# Side-chain swaps in a minibinder against a stress-response A/B barrel protein

The binder covered a mostly helical surface on its target, a stress-response A/B barrel domain-containing protein from Planctomycetota. Valine, threonine, proline and leucine side chains lay in the middle of this patch, with charged residues toward either end.

Target sequence: MSLVHNVFFVLNDDSTTAQDQLVASCHKYLRDHPGVTFFAAGKRTSDLCRPVNDQEFHVGLHVIFDTREAHDVYQTAPDHLQFIEENKATWKSVRVCDTDA

Starting binder, a helical design of 79 residues: SKGLNMSEKEARALMRRLSEAIGLLQLYLMLGDDESYDKLYKEYKEDFEDYKEQTKRFPDVYKEIAKKVKKAFEKEYLQ

Co-folded model of the target and the binder:
């Protein structure tokens, strides 16, 4: 059973530069982990603004793991900690939505 | 940094300690407990380059350890 790991970041500094730096950091540290079958990180799509489109986050991170165990290993991986250390001061809030697929 | 001079037994012990510490760091992050986070990170930060190196040298050992640590952590802190 795959695990779909979705993370939505709100930044203290919401400038384009700050958002781009977080996206680059996601690609640098979080893309290449065992058991990842899909990876995407990017800025909120600004021109999709129907009432049901959440407009309150700046950056989305979307990782699909082939097993729950691959997700758990990712959570303790050195590069995952490095990602947190490099970026945590920039986060106003972080929302995580994990789905069994 | 011990790097490639570290035995597999020493690497296993390091990986267990750092995996456990990382679980607690994430708990403190989620709780917004910056003081506990910073104190624990400072205790282990000099070992993180060795940890990164050993997880690459012994990837199957790392996977085994990470699974065990995660299950123990969930029992102690999240259930």
């Amino acid at each position: 059973m795959s695990l779909v790991h979705n993370v939505f970041f709100v930044l203290n500094d919401d400038s384009t530069t700050a958002q781009d730096q977080l996206v680059a950091s996601c690609h640098k540290y979080l893309r290449d982990h065992p058991g990842v079958t899909f990876f995407a990180a990017g800025k909120r799509t600004s021109d999709l603004c129907r009432p049901v489109n959440d407009q309150e986050f700046h950056v989305g991170l979307h990782v699909i793991f082939d097993t729950r165990e691959a997700h758990d290993v990712y959570q303790t991986a050195p590069d995952h900690l490095q990602f947190i250390e490099e970026n945590k001061a920039t986060w106003k809030s972080v929302r995580v939505c994990d789905t069994d697929a | 940094s011990k790097g490639l001079n570290m035995s597999e037994k020493e690497a296993r012990a390091l990986m267990r300690r750092l995996s456990e510490a990382i679980g607690l760091l994430q708990l403190y992050l989620m709780l917004g407990d910056d003081e506990s986070y910073d104190k624990l990170y400072k205790e282990y930060k000099e070992d993180f380059e060795d940890y990164k190196e050993q997880t690459k040298r012994f990837p199957d050992v790392y996977k085994e350890i990470a699974k065990k640590v995660k299950k123990a952590f969930e029992k102690e802190y999240l259930q």

All structures and binding changes described here came from a computational assessment of predicted complexes, and none was measured. Each trial made one swap in the parent sequence, meaning the best-ranked design up to that point.

## The center, around target Pro78 and Leu81

Trial 1 made the swap F48V in binder helix 2, and the design ranked far lower. Binder Phe48 had rested against target Leu81, whereas the valine variant could not be placed on the target with confidence. Valine is hydrophobic too, but it probably lacked the reach to fill the space left by the ring.

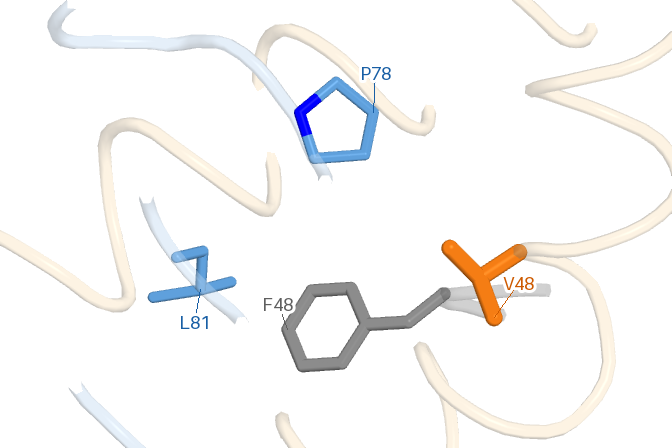
F48V is shown near target Pro78 and Leu81, with the old side chain in gray, the new one in orange and target residues in blue. Each close-up shows one of several predicted models, with close polar atoms joined by dashes; the text counts only contacts that most of the models share.

In trial 2, Y51H reduced predicted binding. Tyr51, also in binder helix 2, had hydrogen-bonded to the backbone of target Thr76 while lying against Pro78. Histidine gave no reliable pose. Its shorter, more polar side chain may have been unable to reach the backbone and cover the proline at once.

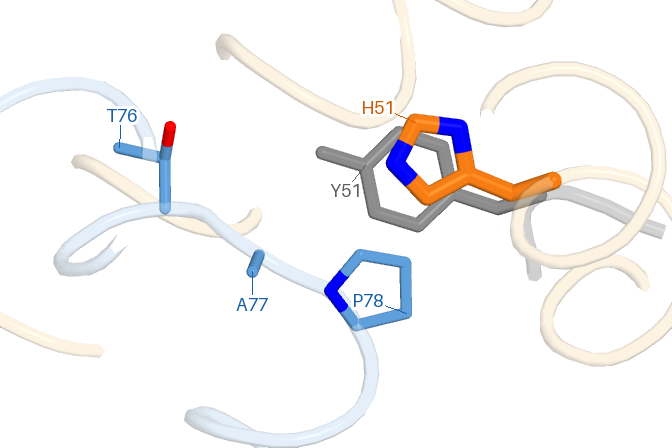
Y51H is shown beside target Thr76, Ala77 and Pro78.

Trial 3, F48Y, was computed to be strongly unfavorable. It added only a hydroxyl to the ring that had met target Leu81, yet the binding pose became uncertain. Burying a hydroxyl takes both room and a hydrogen-bond partner, and this site may have offered neither.

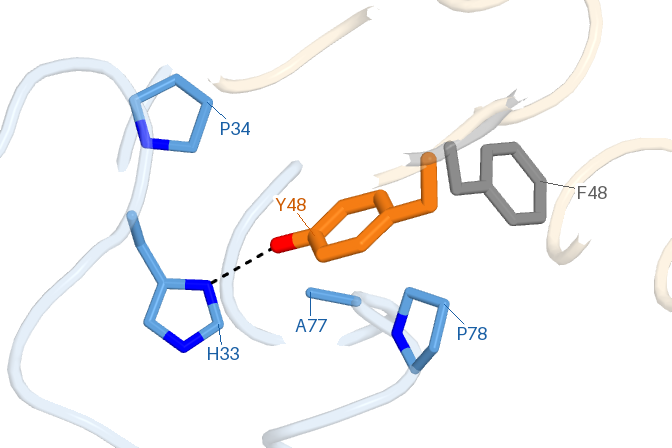
F48Y is shown with the old binder overlaid on the new pose, near target His33, Pro34, Ala77 and Pro78.

Trial 4 put I22W into binder helix 1, and predicted binding fell sharply. Binder Ile22 had nestled against target Thr76 and Leu81. With tryptophan, no trustworthy complex emerged, plausibly because the large indole did not fit between the two surfaces. The starting design remained the parent sequence.

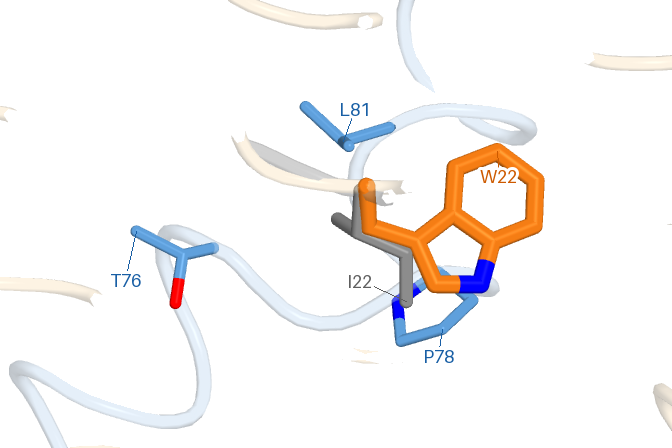
I22W is shown with the old binder overlaid on the new pose, near target Thr76, Pro78 and Leu81.

## Binder helix 3, opposite target Glu69 and Val73

With K67L in trial 5, the design ranked far higher. Binder Lys67 had leaned on target Glu69 and formed a salt bridge with it. Leucine gave up the charge pair but stayed against Glu69 and also reached target Val73, while binder Lys70 gained a salt bridge to target Asp72. Exposed salt bridges often contribute little because water competes for both partners, so nonpolar cover for Val73, together with the new pairing nearby, likely outweighed the loss. K67L entered the parent sequence.

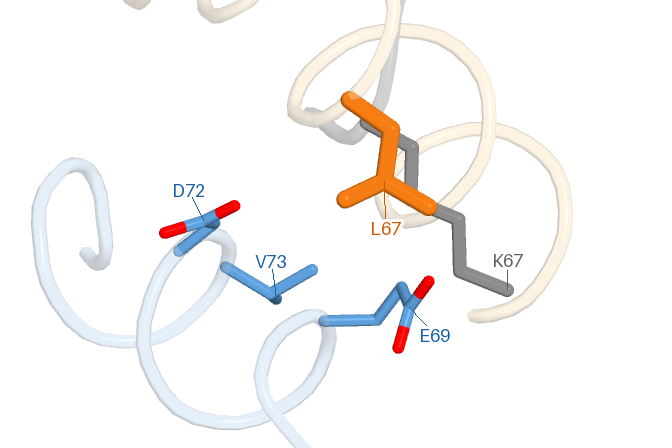
K67L is shown opposite target Glu69, Asp72 and Val73.

Trial 6 tried K63Y, which ranked lower and was dropped. Binder Lys63 had only grazed target Val73. Tyrosine settled against that valine and hydrogen-bonded to the backbone of target Ala70, and binder Leu29 picked up target Ile84. However, binder Glu74 also came close to target Asp72. Repulsion between these acids may have offset the gains, though the contacts gave no firm explanation.

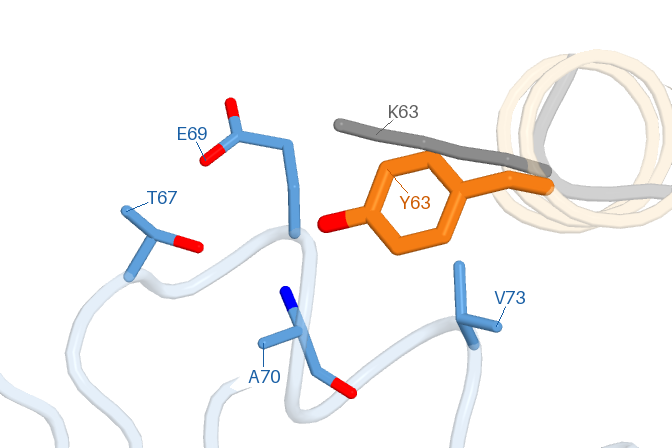
K63Y is shown with target Thr67, Glu69, Ala70 and Val73.

## Binder helices 1 and 3, along the target from Arg68 to Ile84

Trial 7, S19V, improved predicted binding and was carried forward. In the parent sequence, binder Ser19 made only glancing contact with target Thr76, whereas valine sat firmly against it. Threonine has a methyl group as well as a hydroxyl, which probably made a small hydrophobic neighbor a good match. The gain came even though binder Leu25 lost touch with target Leu81, and binder Gln26 with target Ile84.

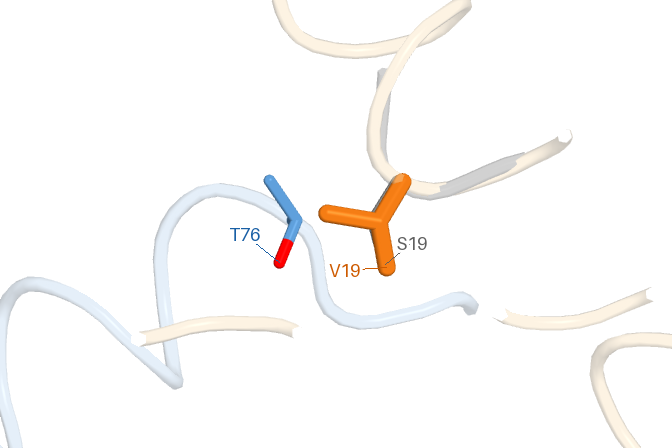
S19V is shown next to target Thr76.

After Q26Y in trial 8, predicted binding was essentially unchanged. Like binder Gln26, tyrosine hydrogen-bonded to the backbone of target Gln75. It also bonded to target His80 and lay against His80 and Ile84. Elsewhere, the salt bridge from binder Glu74 to target Arg68 disappeared, so gains and losses may have canceled. The parent sequence kept glutamine.

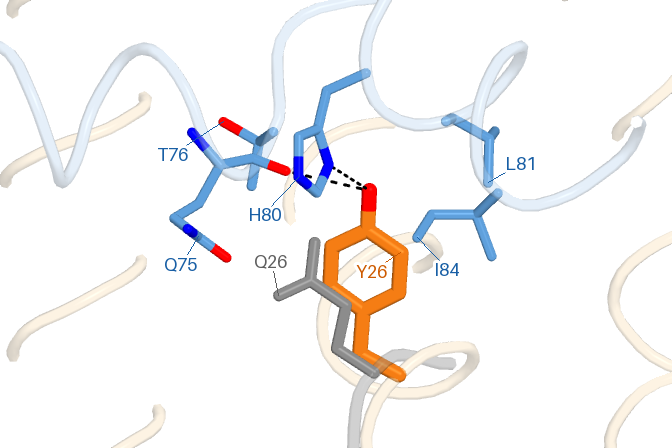
Q26Y is shown among target Gln75, Thr76, His80, Leu81 and Ile84.

Trial 9 restored the original lysine with L67K and was computed to be unfavorable. The side chain still met target Glu69 but no longer reached Val73, and binder Lys70 lost its salt bridge to target Asp72. Both contacts had arrived with leucine, which supported the reading of trial 5.

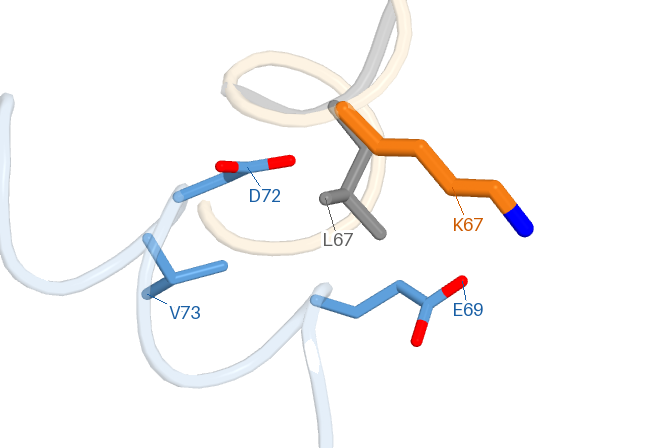
L67K is shown facing target Glu69, Asp72 and Val73.

The I22M variant of trial 10 ranked far lower. Methionine held on to target Leu81 but let go of Thr76, and the surrounding interface shifted. Binder Gln26 lost its hydrogen bond to the target Gln75 backbone, binder Tyr37 its bond to target Glu85, and binder Leu29 its contact with target Lys88. New links from binder Tyr41 and Lys45 to Glu85, and from binder Tyr62 to target Ala77, evidently did not compensate. A flexible, unbranched chain may have seated helix 1 less well than isoleucine did.

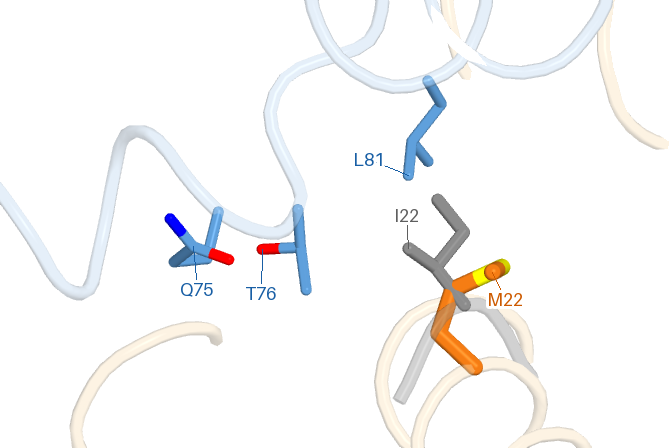
I22M is shown with target Gln75, Thr76 and Leu81.

In trial 11, K70I greatly reduced predicted binding. Binder Lys70 had lain along target Asp72 and formed a salt bridge with it, while isoleucine made no lasting contact with the target. That pairing was apparently worth much more than any repulsion the lysine felt from nearby target Arg68.

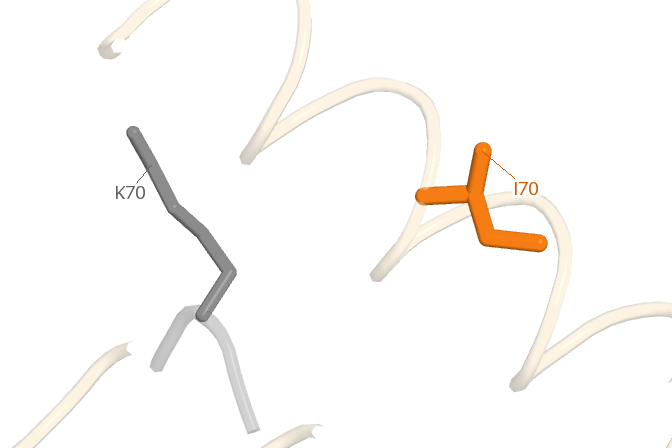
K70I is shown with the old binder overlaid on the new pose and no target residue near enough to draw.

Trial 12, K63L, ranked lower. In this parent sequence, binder Lys63 rested on target Val73, which leucine merely brushed. Lysine's long hydrocarbon stem can serve as a packing surface while its charge stays in water, and the shorter, branched leucine seemed a poor substitute.

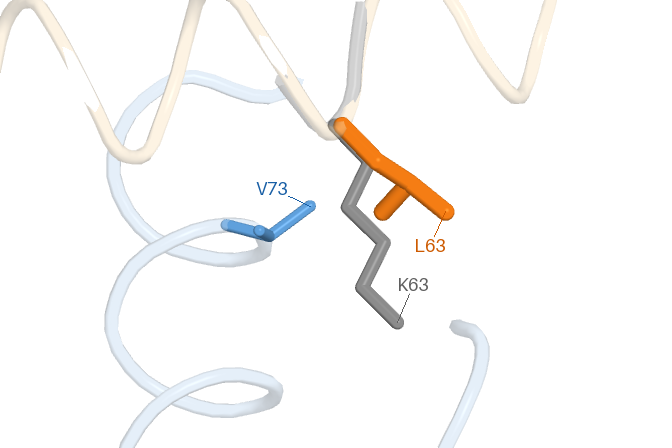
K63L is shown beside target Val73.

The swap in trial 13, I22L, was computed to be unfavorable. Leucine touched target Thr76 and Leu81 just as isoleucine had, so the contacts alone did not explain the drop. The two isomers branch at different carbons, which suggested that exact shape mattered here.

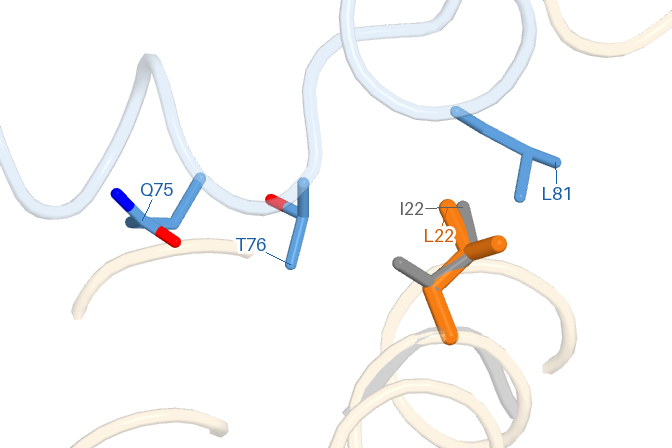
I22L is shown near target Gln75, Thr76 and Leu81.

Trial 14 tested I22Q, and predicted binding was much reduced. Glutamine also retained target Thr76 and Leu81 as neighbors, but it formed no hydrogen bond to the target. Its amide probably paid for shedding water in a largely nonpolar site and got little in return.

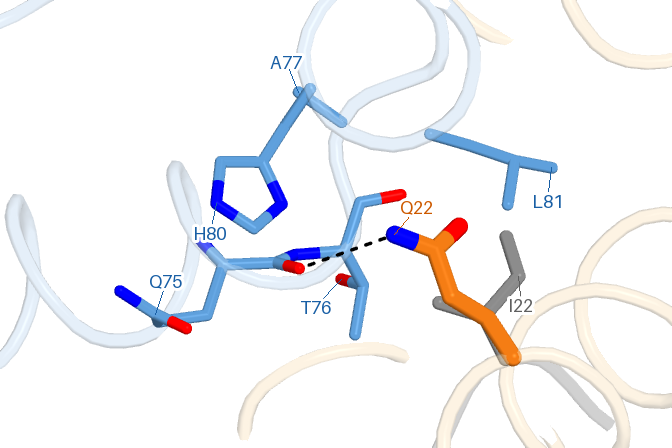
I22Q is shown among target Gln75, Thr76, Ala77, His80 and Leu81.

Trial 15 repeated K63Y, now alongside binder Val19, and ranked about level with the parent sequence. Tyrosine kept the lysine's contact with target Val73 and added Glu69, without the backbone hydrogen bond seen in trial 6. Its effect may have depended on the background, but extra contacts brought no advantage in either trial, and binder Lys63 stayed.

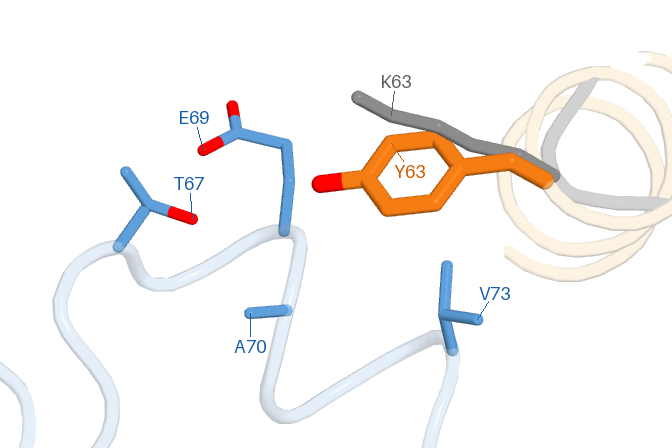
K63Y is shown near target Thr67, Glu69, Ala70 and Val73.

In trial 16, G23L was computed to be favorable and joined the parent sequence. Binder Gly23 had made no consistent contact, whereas leucine reached from helix 1 onto target Gln75 and Thr76. Binder Gln26 and Lys70 both gained hydrogen bonds to Gln75, and Gln26 regained target Ile84. Leucine likely filled an empty space, and it may also have steadied the helix, since glycine is a poor helix former.

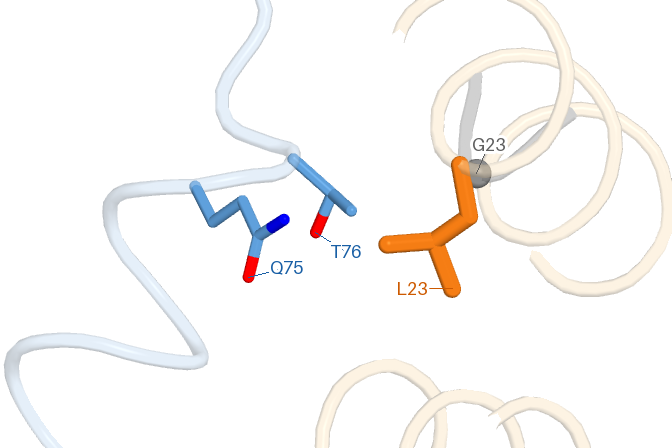
G23L is shown next to target Gln75 and Thr76.

Trial 17, L67I, left predicted binding about the same, and leucine was retained. Isoleucine covered the same target residues, Glu69 and Val73. Binder position 67 therefore seemed less sensitive to branching than position 22.

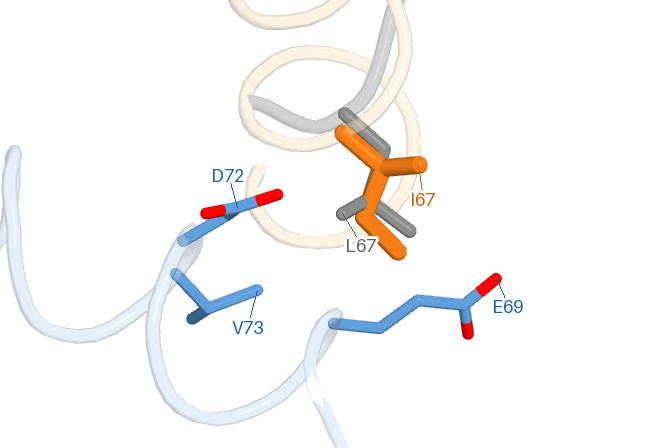
L67I is shown opposite target Glu69, Asp72 and Val73.

## The interface as a whole

The best design carried S19V, G23L and K67L. It ranked far higher than the starting binder, and its interface was predicted with confidence.

Final sequence: SKGLNMSEKEARALMRRLVEAILLLQLYLMLGDDESYDKLYKEYKEDFEDYKEQTKRFPDVYKEIALKVKKAFEKEYLQ

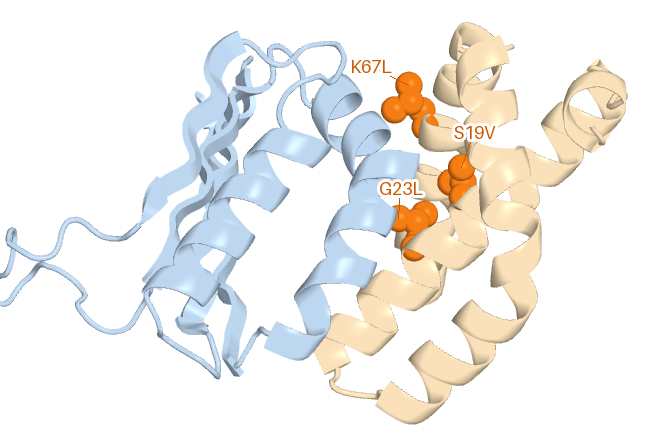
The whole final complex is shown with the target in pale blue, the binder in pale orange and the side chains changed by S19V, G23L and K67L as orange spheres.

The predictions favored a closely fitted hydrophobic center, with binder Ile22 on target Thr76 and Leu81, and binder Phe48 on target Pro78 and Leu81. Around it, they preferred aliphatic side chains: valine at binder position 19 and leucine at 23 against target Thr76, and leucine or isoleucine at binder position 67 over target Glu69 and Val73.

They also favored polar groups with definite partners, notably binder Tyr51 with the target Thr76 backbone and binder Lys70 with target Asp72. Binder position 26 accepted glutamine or tyrosine, both bonded to the target Gln75 backbone. Further links ran from binder Tyr37 to target Glu85, from binder Glu74 to target Arg68, and from binder Tyr62 to the target backbone at Val73, Thr76 and Ala77, although no swap tested them.

On the binder, the predictions argued against changing the size, shape or polarity of Ile22, shrinking Phe48 or adding a hydroxyl to it, shortening Tyr51, and putting lysine at position 67. Nor did they reward hydrophobicity everywhere: at positions 63 and 70, lysine reached the target better than the aliphatic replacements tried.